Fitting a nanobody to a HutD-family protein

A binding site made largely of beta strands poses a mixed chemical problem. Exposed backbone groups need hydrogen-bond partners, aromatic and aliphatic side chains need cover from water, and the charges among them are costly to bury. Here the site belongs to a HutD-family protein from Fusobacterium, and the binder is a nanobody, followed through a ranked series of variants. All structures and binding effects are model predictions, and experiments might show something different.

The target sequence is: MYTIIKKNEWQSLEWSGGITNQLYIYPKTGDYTTRNFSARISIAETRDESRSQFTSLPGIDRFISNLEGTMKLEHEDHYDIEVHPYEIERFQGSWVTFSTGKYRDFNLMLQGVMGDLYFKELTGDITLHLQEALTFAFIYVIEGSIILDKQIKLEASDLLIATDCRLDVKTDSAKVYYGFVKEWDS

The starting nanobody is: EVQLVESGGGLVQPGGSLTLSCAASGFTFGNHPMAWYRQAPGKKRELVAGIDTFGRTKYMDSVKGRFTISRDNAKNSVYLQMNSLRAEDTAVYYCATLMWLDPGRVLELRGLWGQGTLVTVSS

Co-folded model of the target and the binder:
């Protein structure tokens, strides 16, 4: 079972420091503004290089990656870090965090579930094999394209959401984010 | 070769304590959520405790306050401290994670499990 989210389905929200596009929220009845969700995938873009504070999100784990630009994060009372392109910064939503720079980022937020976010550069065909019962797995195409064994093409900005599948992935070259979300007791 | 190896099981009296250890080899331990499961004879395997990459913990209700999960990323190990043991805690205890494996042209998301260590709580 899988679903493809296209860029024209993204839900945008402007804020004082930029724009955030929600690509996916789980469950589908979830709502970010009330924090009623288990998982959320988004892409944000800052307006300029100004310093801004991240929204406090107690109980929510954050996985953020630099898609483009300069991203410097200050985690108050923890550490400061520059997030280089495609690196994954993992931190708690309860941390007081400031960002500086003009950048685009890819975000995974998790609440009450386990999961992670990874980057991979695909230089040839691979088999994707999901052997565990998951809430979902995902692939986001950053650049290039991939073709799944059902002859479904994913292009840049496409998001695949999948459960319980084995897929042959054909590609010449692609950069992807990928990951999973799983209930602790499933 | 990736492996999880449990140790520390044994026979213990009710009210006693044991510490289970799980050592990981062949992968970077600190980037994986880890869990302890147990299976008593004739029963389904159940989650006992979990610890995520941020150190947040989860416990099944019957072990809260008695069991503590912890991790030592420098030693590539996760631990389960079991206190105030009861007869119903008798089971084979398994250490587990979920991980992406990349053996060449196959990107595989699967569970990685240890062999188990038996804990028997009996007078």
């Amino acid at each position: 079972m899988y679903t493809i989210i296209k860029k024209n389905e993204w839900q945008s929200l402007e804020w004082s420091g930029g724009i955030t596009n929600q690509l996916y929220i789980y469950p589908k009845t979830g709502d970010y503004t009330t924090r009623n969700f288990s998982a959320r995938i988004s892409i944000a873009e800052t307006r300029d290089e100004s310093r801004s504070q991240f929204t406090s999100l107690p109980g929510i784990d954050r996985f953020i990656s630099n898609l483009e630009g300069t991203m410097k994060l200050e985690h108050e009372d923890h550490y400061d870090i520059e997030v280089h392109p495609y690196e994954i910064e993992r931190f708690q939503g309860s941390w007081v965090t400031f960002s500086t720079g003009k950048y685009r980022d890819f975000n995974l937020m998790l609440q009450g579930v386990m999961g992670d976010l990874y980057f991979k550069e695909l230089t040839g065909d691979i088999t994707l094999h999901l052997q565990e019962a998951l809430t979902f797995a995902f692939i986001y195409v950053i650049e290039g394209s991939i073709i799944l064994d059902k002859q479904i093409k994913l292009e840049a900005s496409d998001l695949l959401i999948a459960t319980d599948c084995r897929l042959d992935v054909k590609t010449d070259s692609a950069k992807v984010y990928y990951g999973f979300v799983k209930e602790w007791d499933s | 070769e990736v492996q999880l190896v449990e140790s520390g099981g044994g026979l213990v009296q009710p009210g006693g304590s044991l510490t289970l250890s799980c050592a990981a080899s062949g992968f970077t331990f600190g980037n994986h959520p880890m869990a302890w499961y147990r299976q008593a004879p004739g029963k389904k395997r159940e989650l006992v405790a979990g610890i995520d990459t941020f150190g947040r913990t989860k416990y099944m209700d019957s072990v809260k306050g008695r069991f503590t999960i912890s991790r030592d990323n420098a030693k590539n190990s996760v631990y389960l401290q079991m206190n105030s043991l009861r007869a119903e805690d008798t089971a084979v205890y398994y250490c587990a994670t979920l991980m992406w494996l990349d053996p060449g042209r196959v990107l595989e998301l699967r569970g990685l499990w240890g062999q188990g260590t038996l804990v028997t709580v009996s007078s």

Numbering is sequential along each chain and follows no antibody scheme. The nanobody's CDR3 loop runs alongside the target strand around T127 and H129, while CDR2 sits against the target's D61 and R90. Each step makes substitutions in the parent sequence, meaning the best design so far, and is compared with it.

Step 1 is L98D+W100M, in CDR3. L98 rests against the target's E132, F180 and K182, and W100 against its Y118, L128, L130 and Y178. With L98D+W100M, this binder is predicted to grip the target far worse. The model cannot place it reliably, so there are no new contacts to read. A carboxylate near the target's E132 and the loss of a broad ring could both be costly, but their effects cannot be separated. The parent sequence stays.

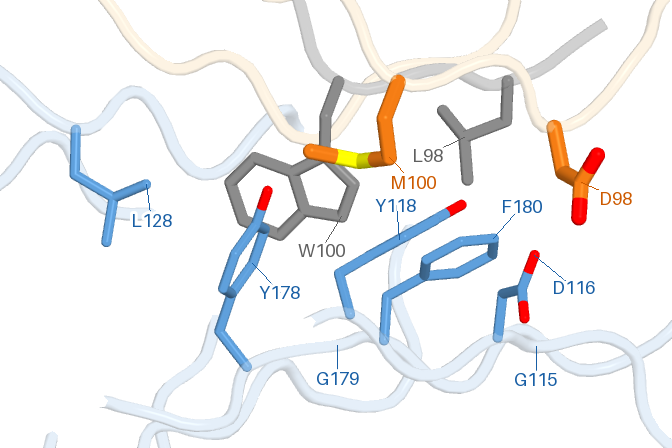
L98D+W100M is shown near the target's Y118, L128, Y178 and F180, with old side chains gray, new ones orange and target residues blue. Here and below, any dashes link polar atoms that lie close in one sampled model; the text follows the consensus of the predictions, so the two can differ.

Step 2 is P33K, in CDR1, where the proline touches the target's M114. Predicted binding under P33K is preserved. The lysine keeps that contact, reaches the target's W184 and forms a salt bridge with its D61. The cost of ordering and partly desolvating a long side chain may cancel the gain, and the substitution is not kept.

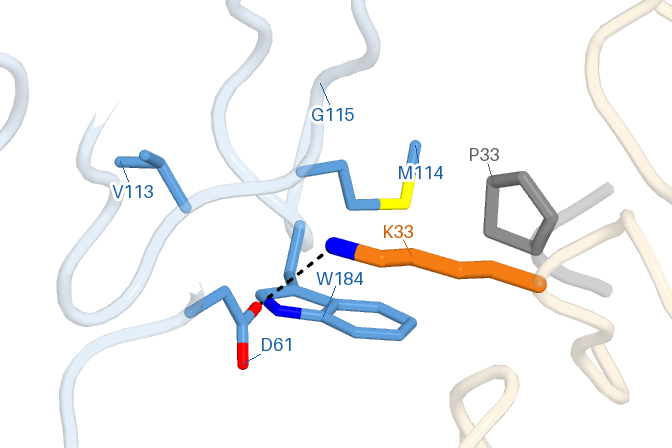
P33K is shown with the target's D61, M114 and W184.

Step 3 is L107Y+L109F, in CDR3. L107 lies against the target's I126, L128 and Y178, and L109 against its L130, L134 and F180. Should this pair be adopted, the target is expected to be held more weakly. The backbone hydrogen bonds survive, but Y107 leaves the target's L128 and Y178 and bonds to its K120. F109 trades the target's L130 for E132, and the binder's E108 loses hold of the target's Q131. The rings may fit this stretch less neatly, though neither can be blamed alone. Both leucines stay.

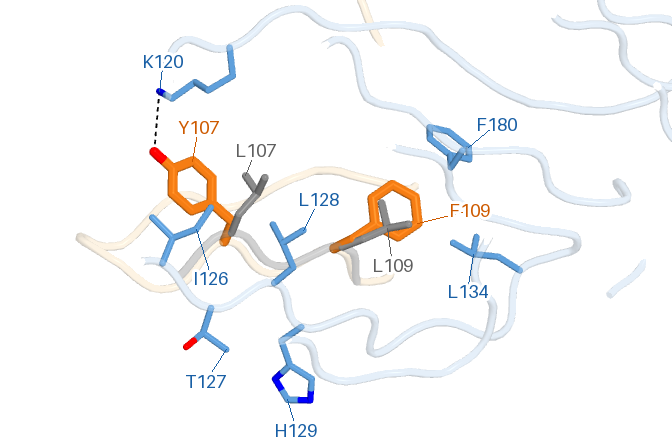
L107Y+L109F is shown with the target's K120, I126, L128, L134 and F180.

Step 4 is D102E+R110V, also in CDR3. D102 forms a salt bridge with the target's K120, while R110 only grazes its Q131 and E132. With D102E+R110V, the modelled binder grips the target better. E102 keeps the salt bridge, and V110 settles against the target's Q131. Longer reach at 102 could help, as could valine's taste for an extended backbone. Both substitutions enter the parent sequence.

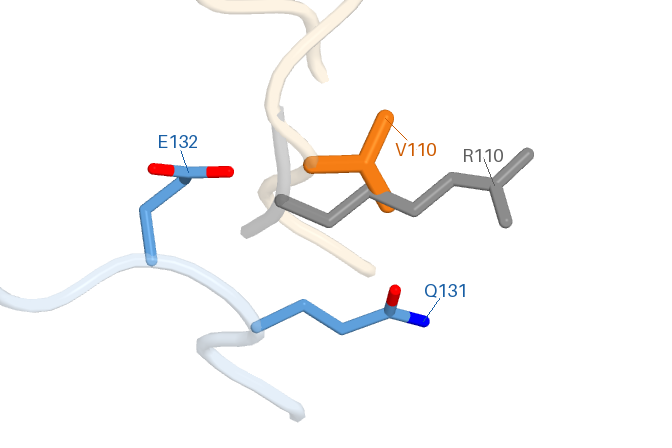
R110V is shown with the target's Q131 and E132.

Step 5, V110Q, replaces that valine beside the target's Q131. Computed binding under V110Q is impaired. The glutamine still touches Q131, and the binder's E108 gains a hydrogen bond to the target's H129, but the binder's P33 and Y37 lose contacts with the target's W184. The local contacts do not explain the result, though a compact, branched residue may hold the loop in a better shape. Valine remains.

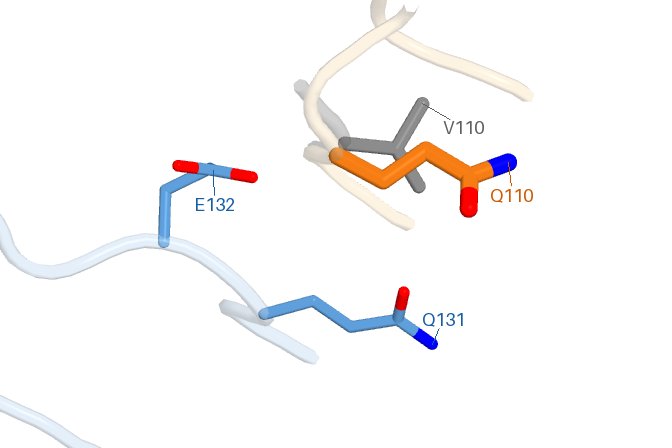
V110Q is shown beside the target's Q131 and E132.

Step 6 is D52N, in CDR2. The aspartate touches the target's W184 and sits close to another negative charge, the target's D61. Should D52N be adopted, the target is predicted to be held more tightly. Asparagine keeps the W184 contact and forms a hydrogen bond with D61. Since the side chain hardly changes size, the likely reason is that a repulsion has become an attraction. D52N is carried forward.

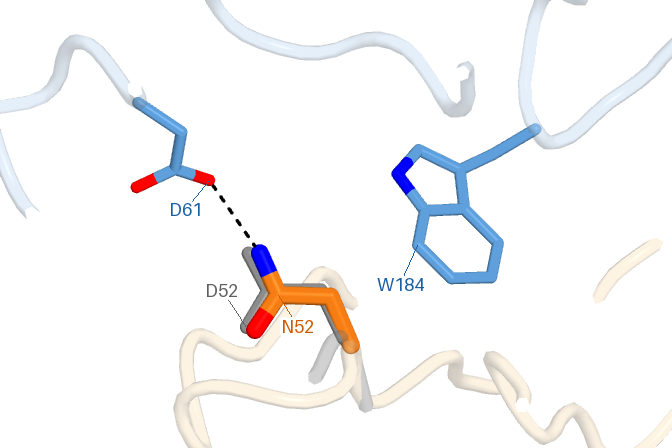
D52N is shown with the target's D61 and W184.

Step 7 is M34L+R105K. M34, in CDR1, only brushes the target's W184, and R105, in CDR3, pairs backbone to backbone with its T127. With M34L+R105K, this binder is predicted to grip the target about the same. L34 remains peripheral, and K105 keeps the backbone bond, which needs no particular side chain. Neither substitution is kept.

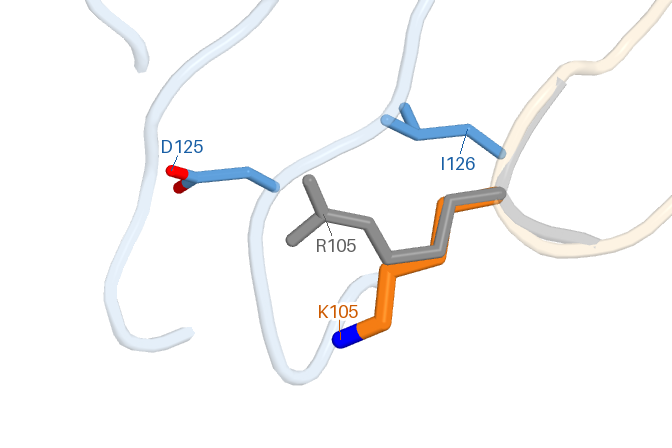
R105K is shown with the target's D125 and I126.

Step 8, R105S, puts a small, neutral residue in place of the same arginine, whose backbone bonds to the target's T127. Modelled binding under R105S is preserved. Serine makes the same bond, which suggests that length and charge matter little at this position. The parent sequence retains arginine.

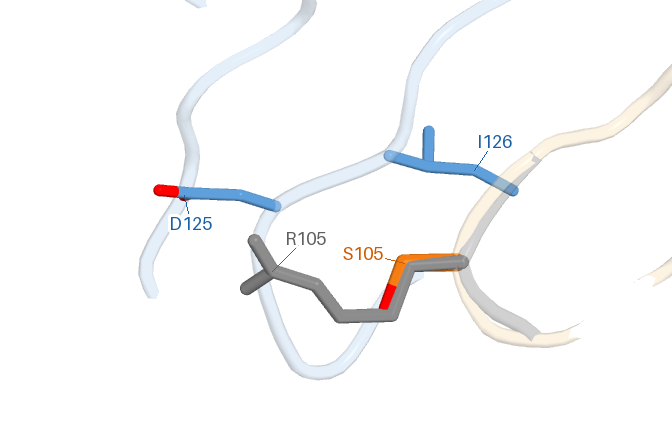
R105S is shown beside the target's D125 and I126.

Step 9 is T53I, in CDR2, where the threonine has no consistent contact with the target. Should T53I be adopted, the target is expected to be held more tightly. Isoleucine lies against the target's R90. Although arginine is charged, its hydrocarbon stem and flat head offer surfaces to a nonpolar neighbor, and the added contact probably accounts for the gain. T53I joins the parent sequence.

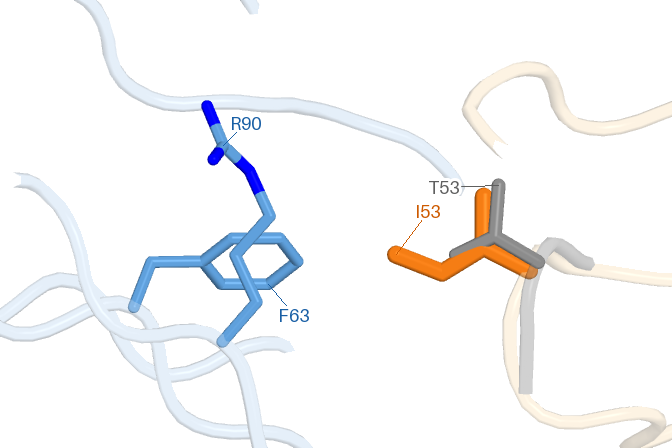
T53I is shown with the target's F63 and R90.

Step 10 is E108D+L109F, in CDR3. E108 touches the target's H129 and hydrogen-bonds to its Q131, while L109 meets its L130, L134 and F180. With E108D+L109F, the computed grip is about the same. D108 bonds to both H129 and Q131, and F109 keeps the leucine's partners while adding the target's E132. However, the binder's A35, W100 and L107 lose some contact, so gains and losses may balance. Phenylalanine at 109 thus seems tolerable in this setting, but the pair is not kept.

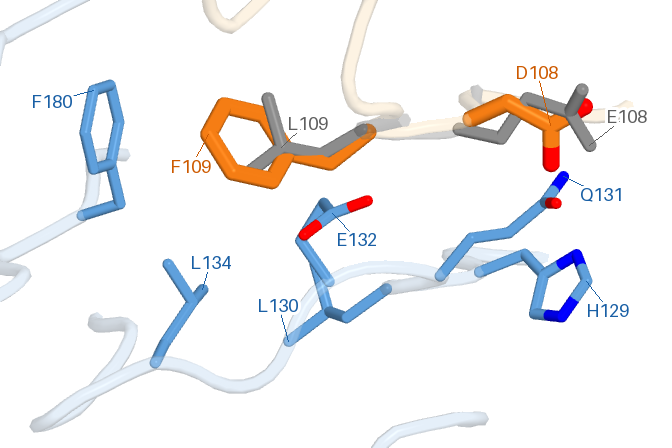
E108D+L109F is shown with the target's H129, L130, Q131, E132, L134 and F180.

Step 11 is A35S+N52Q. A35 in CDR1 and N52 in CDR2 both touch the target's W184, and N52 also bonds to its D61. Predicted binding under A35S+N52Q is impaired. Serine scarcely reaches W184, glutamine still touches it but loses the D61 bond, and the binder's W100 loses a hydrogen bond to the target's Y118. Added polarity at 35, added length at 52, or both could be responsible. The parent sequence is unchanged.

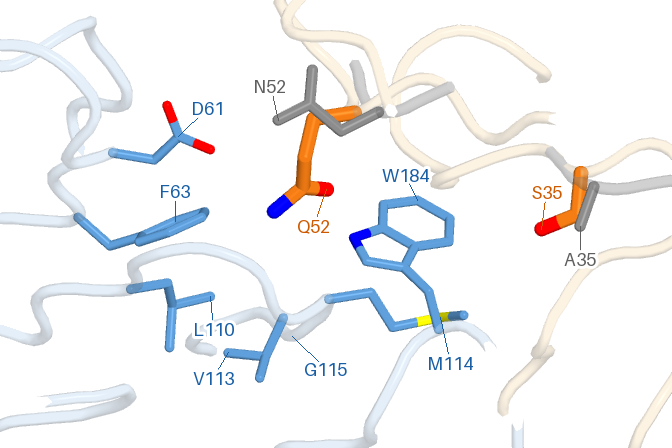
A35S+N52Q is shown with the target's D61, M114 and W184.

Step 12 is P33D+G111F. P33 rests on the target's M114 and W184, and G111, in CDR3, bonds through its backbone to the target's E132. Should this pair be adopted, the target is predicted to be held more tightly. D33 keeps the proline's contacts and bonds to the backbone of the target's G115. F111 gives up the glycine's bond but lies against the target's E132 and K182. Elsewhere, the binder's R56 gains contact with the target's D61, its Y37 and W100 lose hydrogen bonds, and its N52 slips off W184. The new contacts apparently outweigh the losses, though neither substitution can take sole credit. Both are carried forward.

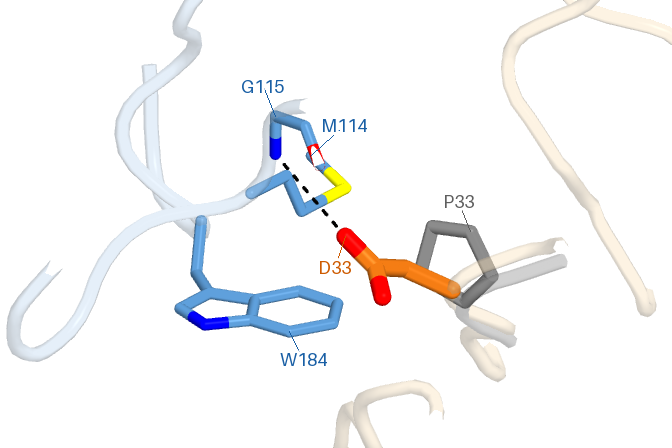
P33D is shown with the target's M114, G115 and W184.

Step 13 is G50E+E108R. G50, in CDR2, makes only glancing contact with the target's W184, while E108 engages its H129 and Q131. With G50E+E108R, this binder is predicted to grip the target far worse. No dependable bound structure emerges, so contacts cannot explain the drop. There may be no room for glutamate at 50, or the charge reversal at 108 may unsettle CDR3. Neither is kept.

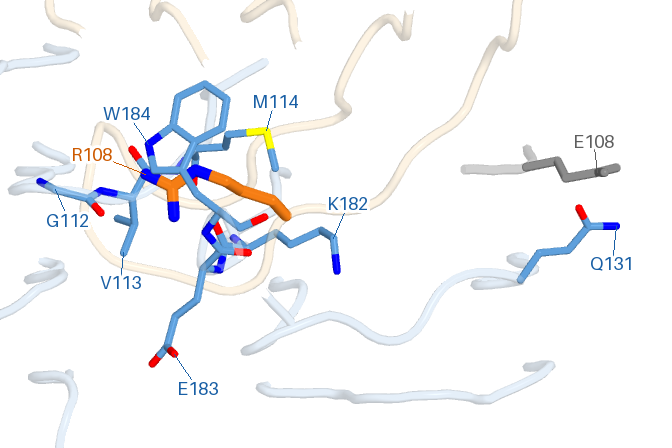
E108R is shown with the variant overlaid on the parent's pose, along with the target's Q131, K182 and W184.

Step 14 is W100Y, replacing the CDR3 tryptophan that covers the target's Y118, L128, L130 and Y178. Computed binding under W100Y is impaired. Tyrosine loses the target's L130 while picking up its G179 and F180, and the binder's R56 sits less closely against the target's D61. The larger, less polar indole probably fills this patch better, even though tyrosine finds new neighbors. Tryptophan stays.

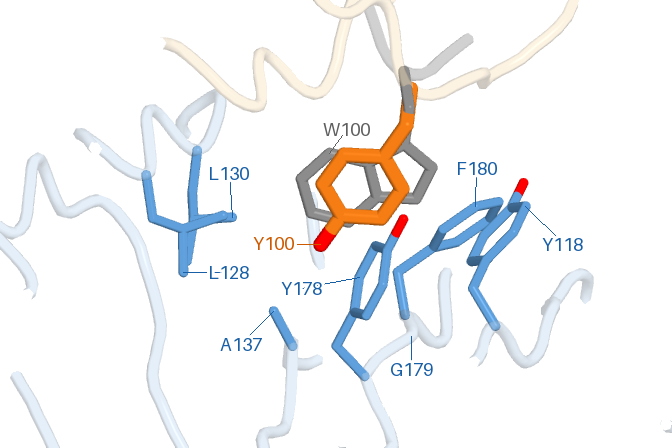
W100Y is shown with the target's Y118, L128, L130, Y178 and F180.

Step 15 is R56S+L109D. R56, in CDR2, touches the target's G59, forms a salt bridge with its D61 and bonds to its Q92. L109 contacts the target's L134 and F180 and pairs with the backbone of its H129 and Q131. Should R56S+L109D be adopted, the target is expected to be held more weakly. S56 keeps only the Q92 bond. D109 bonds to the target's Q131 and E132 but loses H129, L134 and F180. The binder's N52 loses its D61 bond, and its D33 exchanges the target's G115 for a salt bridge to R90, close to the like charge of D61. Lost charge pairing and lost nonpolar cover are both plausible causes, and the pair is set aside.

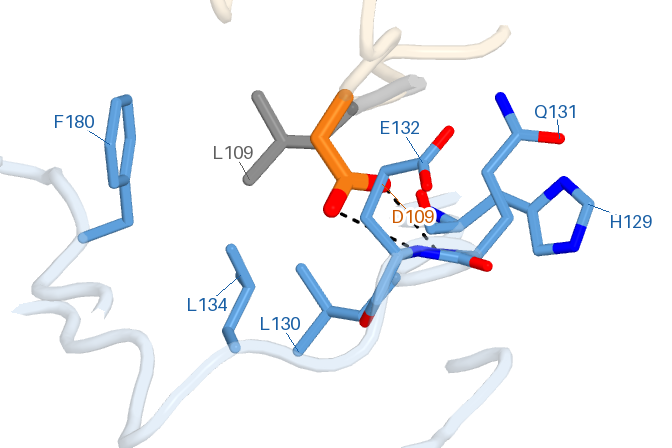
L109D is shown with the target's H129, Q131, E132, L134 and F180.

The best design overall is the one from step 12, carrying P33D+D52N+T53I+D102E+R110V+G111F. It ranks far above the start in predicted binding, and its interface is modelled with confidence.

Its sequence is: EVQLVESGGGLVQPGGSLTLSCAASGFTFGNHDMAWYRQAPGKKRELVAGINIFGRTKYMDSVKGRFTISRDNAKNSVYLQMNSLRAEDTAVYYCATLMWLEPGRVLELVFLWGQGTLVTVSS

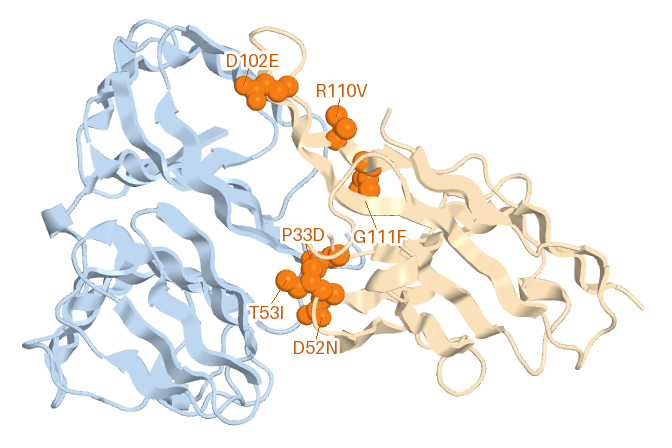
The whole final complex is shown with the target pale blue, the binder pale orange and the side chains that differ from the start as orange spheres.

For this target, the predictions favor a CDR3 whose backbone at 105, 107 and 109 pairs with the target's T127, H129 and Q131, while nonpolar side chains cover the adjoining surface. Tryptophan is preferred to tyrosine at binder position 100, and valine to glutamine at 110. The best design also has leucines at 98, 107 and 109, acids at 102 and 108, and phenylalanine at 111, though these were only varied in pairs. Position 105 accepts quite different side chains.

Around the target's D61, R90 and W184, the predictions favor a short neutral amide at binder position 52 and a nonpolar residue at 53, supported in the best design by the binder's D33, A35, F54 and R56. They argue against an acid at 52 and, less certainly because the substitutions came in pairs, against acids at 50, 98 or 109, tyrosine at 107 and arginine at 108.